Target: HicB-like antitoxin of toxin-antitoxin system domain-containing protein, from Microvirga aerophila

Target sequence: METIRLIVEKITLGEETAARVWSPDCSGLGIIAKSHEEAVTLANRAVADLRKSRGQDRPYETVVLRSTSDLSRRRRPGPQPLHR

Starting minibinder sequence: DELNRALSIAGYRALRDGSPEIRRELRRNGRVPRSVEVPVKDPNGNPMRVRVTIEQIEPPTPGRPTATFRITARAPNSEPVVLIGTLSREELQ

This is the structural model for those sequences.
């Protein structure tokens, strides 16, 4: 069983905000949508599409992680909670 | 990752805010059969062009009134980024 991490972050596009999804486990994935729920839905479809096009048929699951602890550009040294 | 973000934004913008030519092709054929270029900046701040292709993969249905598209955004010498996006039937007009 392979696990594909979907990293969701909030981004700003001009005057609006959007959700971006990328993955350290699925190269070339790039989703932008207006909401978190839409972004995750589209990301799951994109992962399936990319894996199919690459001949990757091994069972997998996706895990949604929010990049809220790193949204700030400010570097904050010290212990980071591993959960969240 | 910065390049992936820039390519993702370019692909999203090409679908959502694309030129009248792109919109017309999507309306008529459900796809853009050729790449369109969208200017972005590389990590050094130099302009570069992103080639974007768009293909409809699902038409709208009565239960889901949006068409679904696969978007590929590509910059020179880089891994392409693949997005999935949607447009409503109204947005395609």
């Amino acid at each position: 069983m392979e696990t594909i991490r979907l990293i969701v972050e909030k981004i700003t596009l001009g005057e609006e905000t959007a959700a971006r999804v990328w993955s350290p486990d699925c190269s070339g994935l790039g989703i932008i949508a207006k909401s978190h729920e839409e972004a995750v839905t589209l990301a799951n479809r994109a992962v399936a599409d990319l894996r199919k096009s690459r001949g990757q048929d091994r069972p997998y699951e996706t895990v949604v992680l929010r990049s809220t602890s790193d949204l700030s550009r400010r570097r904050r040294p010290g212990p980071q909670p591993l959960h969240r | 990752d910065e390049l992936n973000r820039a390519l993702s934004i370019a692909g999203y913008r090409a679908l959502r805010d694309g030129s009248p030519e792109i919109r017309r092709e999507l309306r008529r054929n459900g796809r853009v059969p050729r790449s369109v270029e969208v200017p972005v900046k590389d990590p050094n701040g130099n302009p570069m062009r992103v080639r974007v292709t768009i293909e409809q993969i699902e038409p709208p249905t009565p239960g889901r009134p949006t068409a679904t598209f696969r978007i590929t955004a590509r910059a020179p010498n880089s891994e392409p980024v693949v997005l999935i996006g949607t447009l409503s039937r109204e947005e395609l007009q």

All structures and outcomes described here are computed predictions, not laboratory measurements.

## Mutant 1

Problem: With the starting design as the parent, what does E79L+I84Y do?

Solution: The prediction is essentially unchanged, so the parent stays. In a binder loop, Leu79 gives up glutamate's hydrogen bonds to target Ser27 and Gly28 and its salt bridge to Arg54. On binder strand 4, Tyr84 still meets target Ile31 and Ala46, but not Leu42. Binder Arg70 also loses its salt bridge to target Asp49. The contacts do not explain why these losses are tolerated.

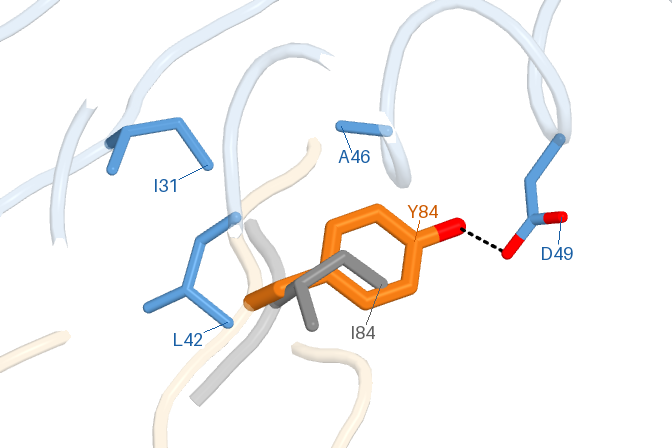
I84Y near target Ile31, Leu42, Ala46 and Asp49, with the old side chain gray, the new one orange and target residues blue. Throughout, dashed lines are the polar contacts of just the one model drawn; the text goes by what most predictions agree on, which may be fewer bonds.

## Mutant 2

Problem: How does R70H, on binder strand 3, fare?

Solution: It is expected to hurt and is dropped. Binder Arg70 pairs with target Asp49, whereas the shorter, mostly neutral histidine hydrogen-bonds to target Arg45. New contacts elsewhere apparently fail to compensate.

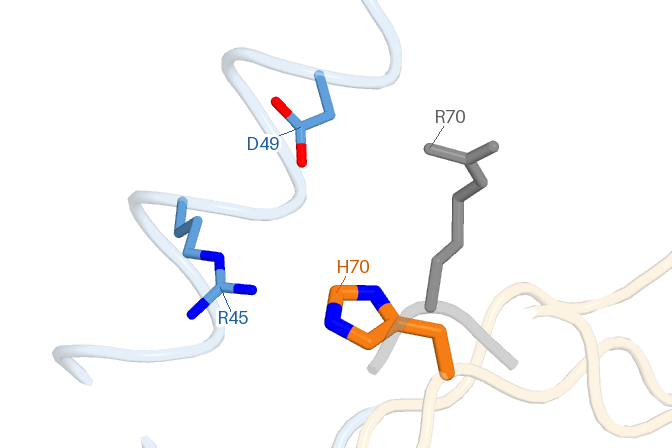
R70H with target Arg45 and Asp49.

## Mutant 3

Problem: What follows from Y12K in binder helix 1?

Solution: The mutant comes out behind in the prediction. Tyrosine covers target Leu13 and Ile32, while lysine reaches only Ile32 and probably suits this nonpolar patch less well. Binder contacts with target Arg54 and Leu42 also disappear.

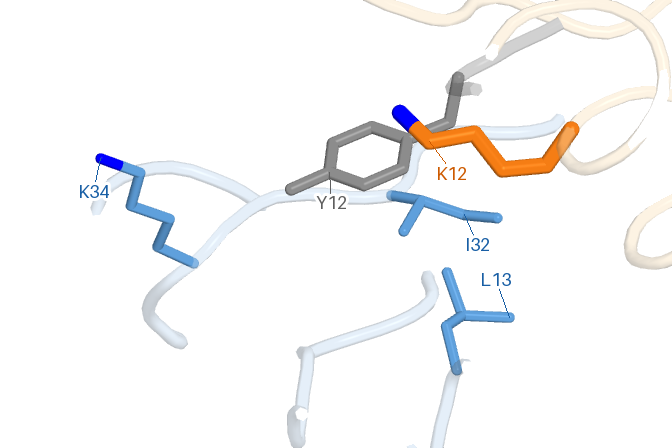
Y12K with target Leu13, Ile32 and Lys34.

## Mutant 4

Problem: Does I9L, in the same helix, matter?

Solution: Predicted binding is about the same, and the parent stays. Leucine loses touch with target Leu13 but remains against Ile32, while binder Ile84 picks up target Arg45. Similar hydrophobic bulk seems sufficient.

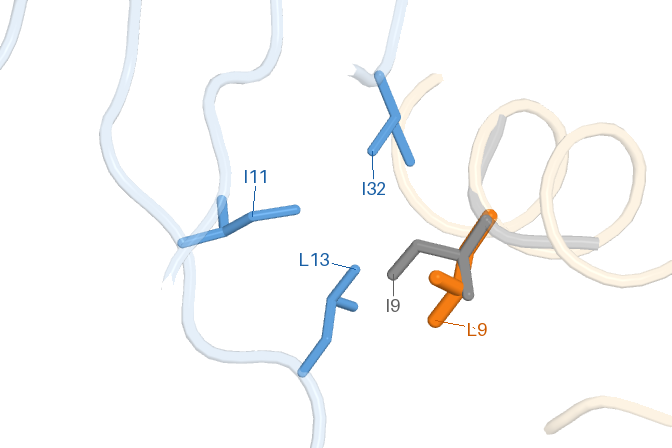
I9L with target Ile11, Leu13 and Ile32.

## Mutant 5

Problem: What about I9A?

Solution: This mutant is expected to be a much weaker binder. Alanine hardly reaches target Leu13 and Ile32, against which isoleucine rests, and binder Glu79 loses its salt bridge to target Arg54. Since leucine is tolerated, the likely cause is lost nonpolar volume.

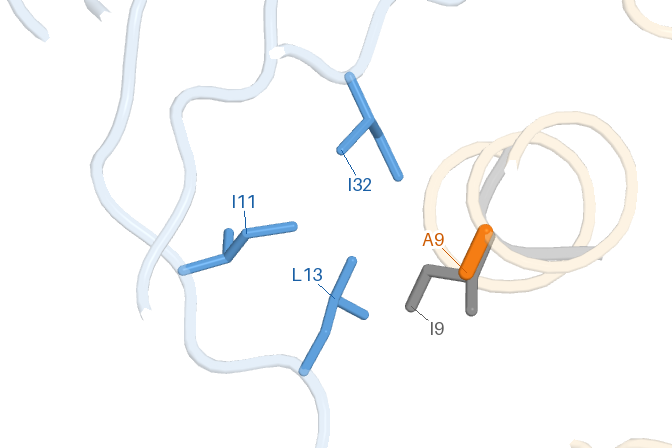
I9A with target Ile11, Leu13 and Ile32.

## Mutant 6

Problem: How does E58Q+E79L compare with the parent?

Solution: It comes out level in the prediction and is not kept. On binder strand 2, Gln58 replaces a salt bridge to target Arg45 with a hydrogen bond. Binder Leu79 again lets go of target Ser27, Gly28 and Arg54. Neither negative charge appears essential.

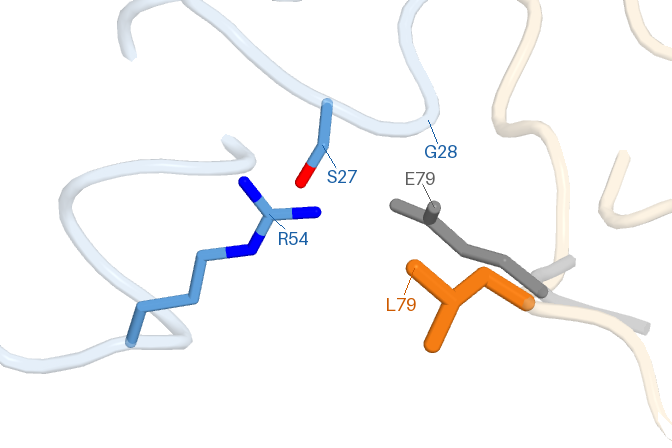
E79L with target Ser27, Gly28 and Arg54.

## Mutant 7

Problem: What does Y12Q do?

Solution: It is predicted to impair binding. Like lysine, glutamine keeps the contact with target Ile32 but loses Leu13. Charged and neutral replacements both fall behind, which suggests that tyrosine's broad ring is what matters.

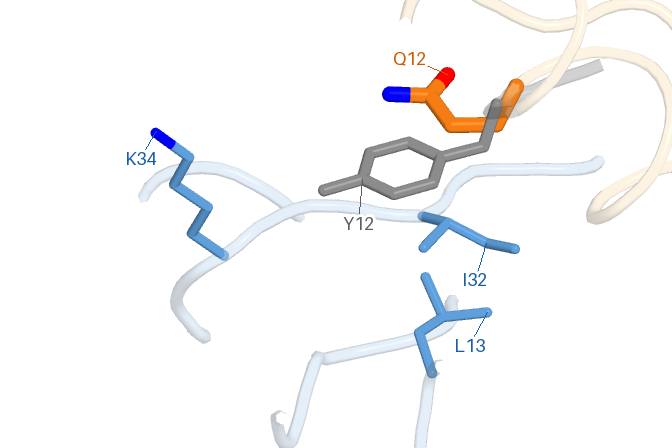
Y12Q with target Leu13, Ile32 and Lys34.

## Mutant 8

Problem: What is the effect of V81T+L83Q on binder strand 4?

Solution: The pair is predicted to improve binding greatly, and this mutant becomes the parent. Binder Thr81 settles against target Gly30, which valine only grazes. Where binder Leu83 simply rests on Gly30, Gln83 hydrogen-bonds to the target backbone at Gly30 and Ile32 and lies against Ile31. Polar side chains plausibly suit this exposed backbone, though neither substitution can be credited alone.

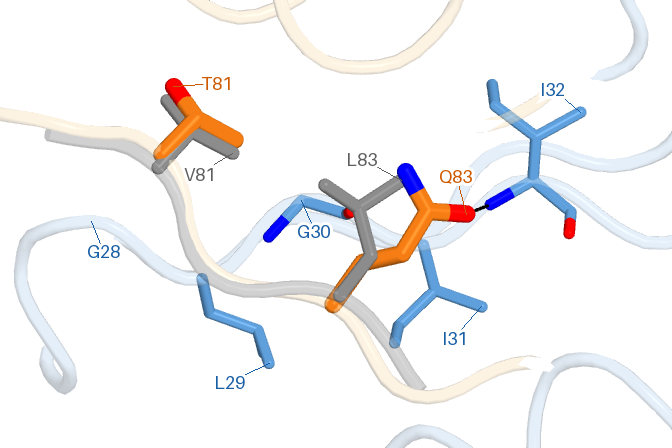
V81T+L83Q with the target stretch from Gly28 to Ile32.

## Mutant 9

Problem: How does E58Q fare by itself in the new parent?

Solution: It is expected to make little difference and is not retained. The salt bridge to target Arg45 again becomes a hydrogen bond, which seems adequate. Elsewhere, binder Thr68 gains contact with Arg45, and binder Asp1 loses its salt bridge to target Arg20.

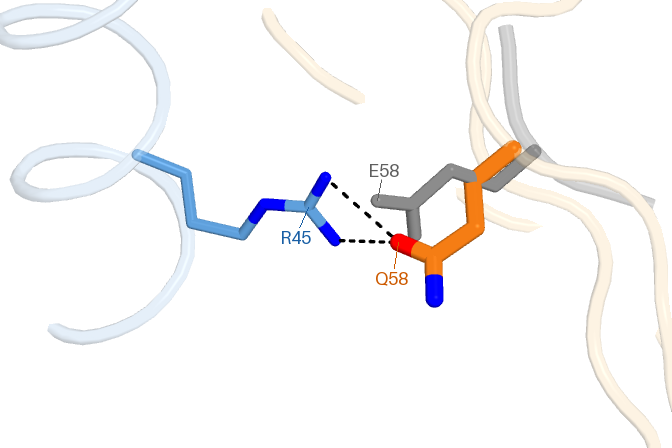
E58Q with target Arg45.

## Mutant 10

Problem: What happens with G85Q, farther along binder strand 4?

Solution: The substitution is expected to help and joins the parent. Glycine only brushes target Leu42, whereas glutamine hydrogen-bonds to the backbone of target Ile32. This added link apparently outweighs the bond that binder Gln83 loses to target Gly30.

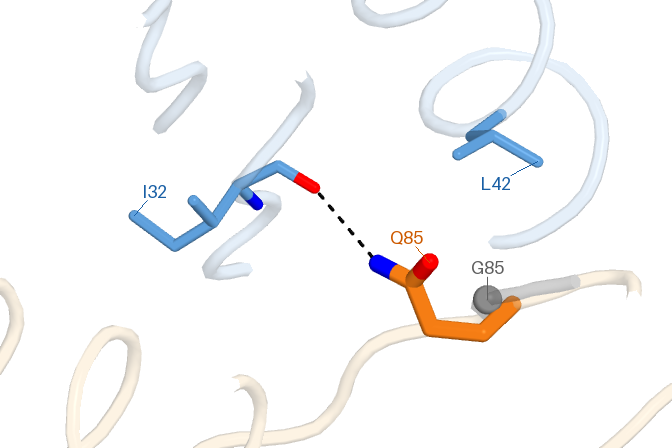
G85Q with target Ile32 and Leu42.

## Mutant 11

Problem: How does S8H, in binder helix 1, turn out?

Solution: It comes out far behind in the prediction. In the parent, Ser8 sits against target Gly30 and Ile32 and hydrogen-bonds to the Gly30 backbone. Histidine bonds to target Arg20 instead, while binder Asp1 and Asn4 lose their hydrogen bonds to that arginine, and Asn4 also releases target Leu29. The ring probably crowds a tight site.

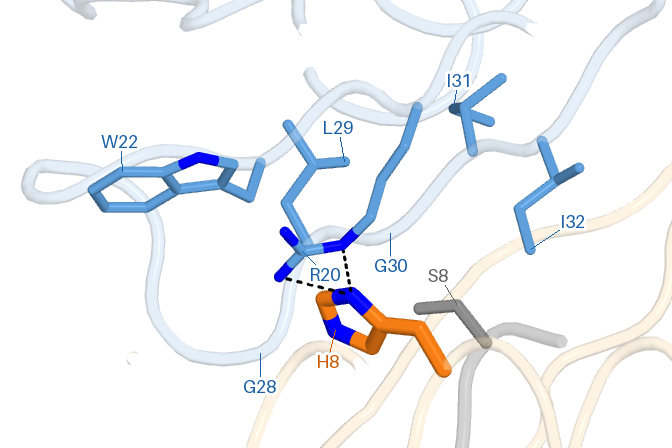
S8H with target Arg20, Trp22 and Gly28 through Ile32.

## Mutant 12

Problem: What does D1Y do at the binder's N-terminus?

Solution: A weaker binder is expected. Aspartate forms a salt bridge with target Arg20, bonds to it through its own backbone and leans on target Trp22. Tyrosine makes no lasting contact, perhaps because its ring cannot settle there.

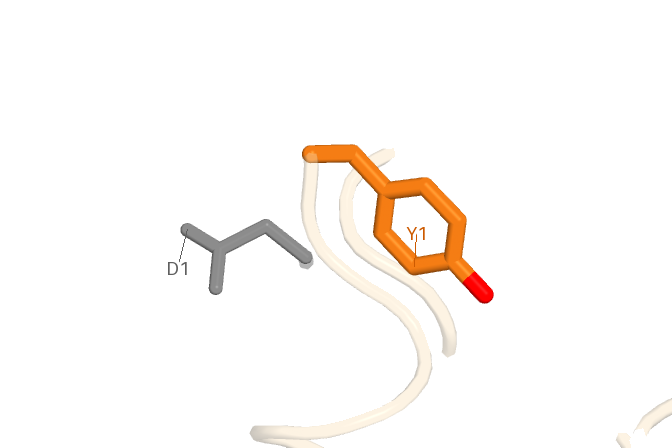
D1Y, with the old binder laid onto the new pose and no target residue near enough to draw.

## Mutant 13

Problem: What is the result of I9E+I84L?

Solution: Together they are predicted to impair binding. Binder Glu9 keeps target Leu13 and Ile32 but loses Ile11, while binder Leu84 touches target Arg45 as well as Ala46. The links from binder Arg70 to target Asp49 and from binder Gln83 to target Ile32 also break. A charge on the nonpolar patch is a plausible cause, but the two substitutions are not tested separately.

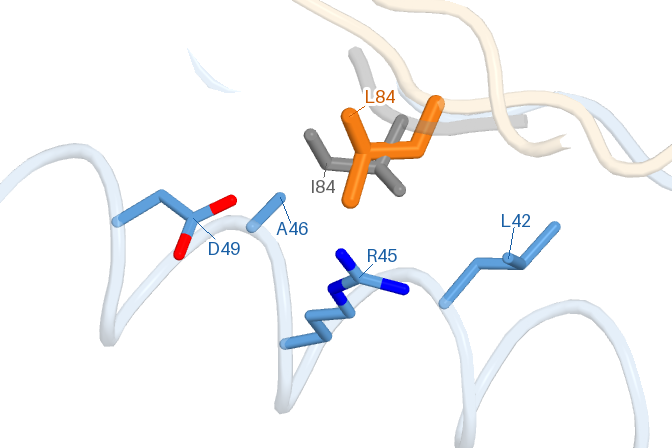
I84L with target Leu42, Arg45, Ala46 and Asp49.

## Mutant 14

Problem: Does R13Y, in binder helix 1, change anything?

Solution: Predicted binding holds steady, so the parent stays. Arginine only skims target Leu13 and Gly14, while tyrosine rests against that leucine. Extra contact at this margin seems to add little.

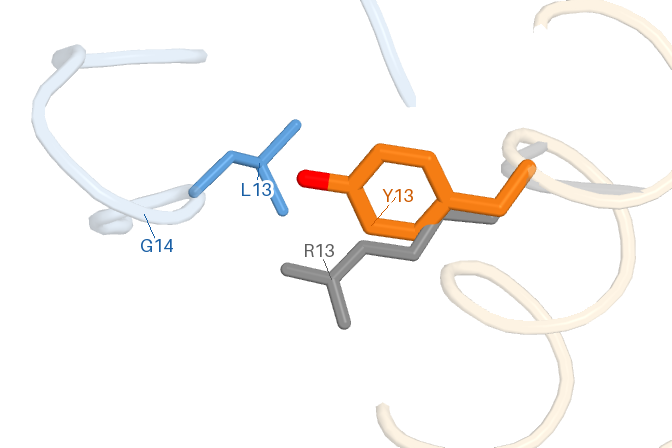
R13Y with target Leu13 and Gly14.

## Mutant 15

Problem: How does S8G compare with the parent?

Solution: The two are about even in the prediction, and serine stays. Glycine loses the hydrogen bond to target Gly30 and scarcely meets Gly30 or Ile32. Set beside S8H, this suggests that small size matters more than that bond.

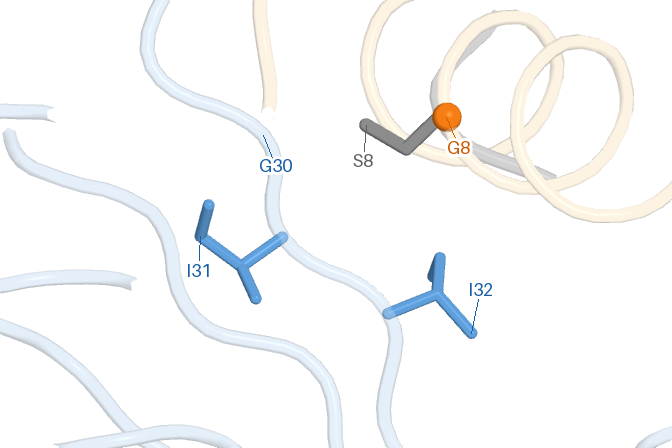
S8G with target Gly30, Ile31 and Ile32.

## Mutant 16

Problem: What follows from R5Q in binder helix 1?

Solution: It is expected neither to help nor to hurt, and is not kept. Binder Arg5 pairs with target Glu9 but lies near the positive target Arg20. Glutamine gives up the salt bridge and hydrogen-bonds to Arg20, so lost attraction and relieved repulsion may cancel.

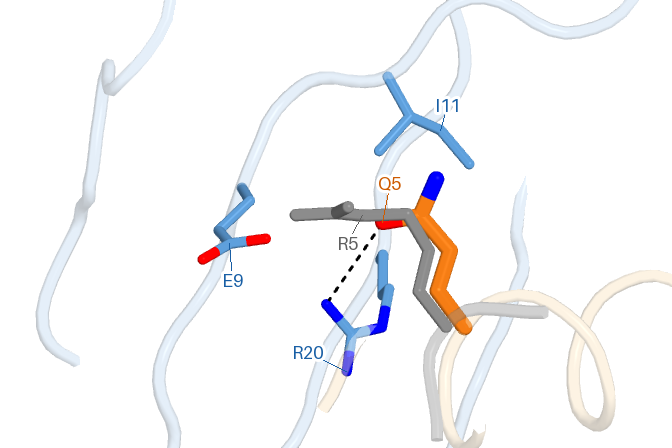
R5Q with target Glu9, Ile11 and Arg20.

## Mutant 17

Problem: How does R13L+S78E fare?

Solution: The pair is expected to hurt. Leucine loses arginine's faint contact with target Leu13 and Gly14, and binder loop position 78 has no stable partner on the target before or after. Neighboring Glu79 loses its hydrogen bond to target Gly28, but earlier mutants tolerate that, so the contacts leave this result unexplained.

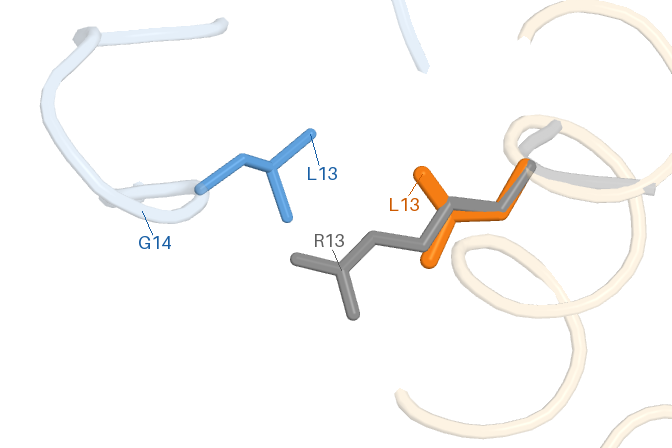
R13L with target Leu13 and Gly14.

## Mutant 18

Problem: What does D1G+E79R do?

Solution: The prediction hardly moves, and the parent stays. Binder Gly1 loses target Trp22 and keeps only a trace of contact with Arg20. Binder Arg79 still bonds to target Ser27, but releases Gly28 and approaches the like-charged Arg54. This tolerance suggests that D1Y suffers from more than the loss of aspartate's contacts.

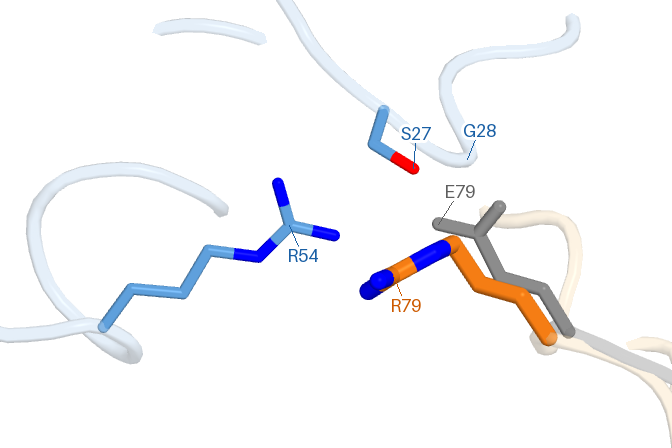
E79R with target Ser27, Gly28 and Arg54.

## Mutant 19

Problem: What is the effect of I84V on binder strand 4?

Solution: Similar binding is predicted, so isoleucine stays. Both residues sit against target Ala46, and isoleucine's extra carbon appears dispensable.

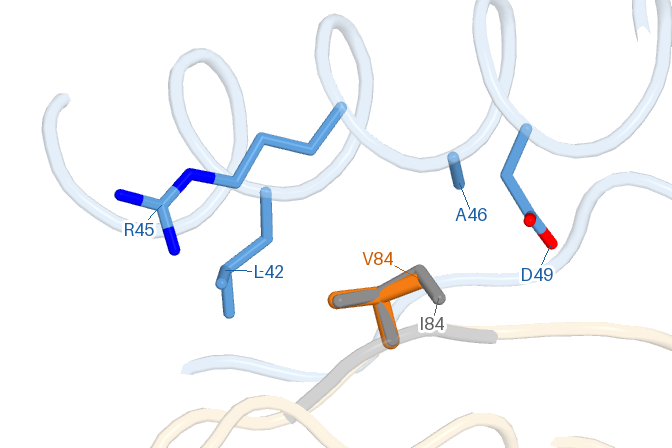
I84V with target Leu42, Arg45, Ala46 and Asp49.

## What the predictions favor

The best design carries V81T+L83Q+G85Q and is expected to be a much stronger binder than the start, with a confidently modelled interface.

Final sequence: DELNRALSIAGYRALRDGSPEIRRELRRNGRVPRSVEVPVKDPNGNPMRVRVTIEQIEPPTPGRPTATFRITARAPNSEPTVQIQTLSREELQ

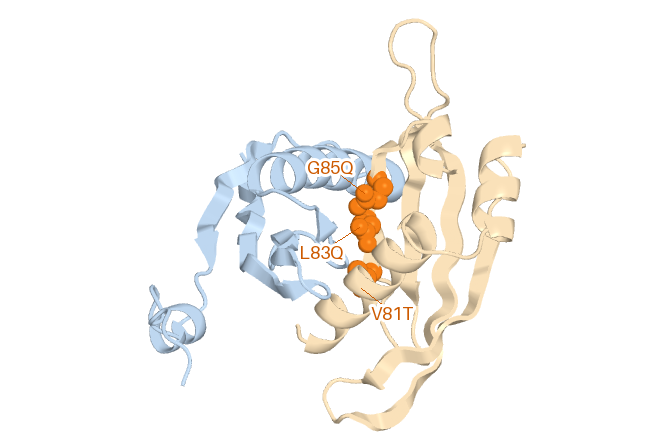
The final complex, with the target pale blue, the binder pale orange and the side chains that differ from the start as orange spheres.

The predictions favor a binder strand running along target Gly28 to Ile32. Binder Val82 pairs backbone to backbone with this stretch, and the gains come from polar residues around it: Thr81 and Gln83 as a pair, then Gln85. In the binder helix, they favor isoleucine or leucine at position 9 and tyrosine at 12, covering the nonpolar patch around target Leu13 and Ile32, with a small residue at 8. Arginine is preferred to histidine at binder position 70, opposite target Asp49.

Binder positions 5, 58, 79 and 84 appear more forgiving. The predictions disfavor bulk at position 8, tyrosine at 1, lysine or glutamine at 12, the combination R13L+S78E, and a small or possibly a charged residue at 9.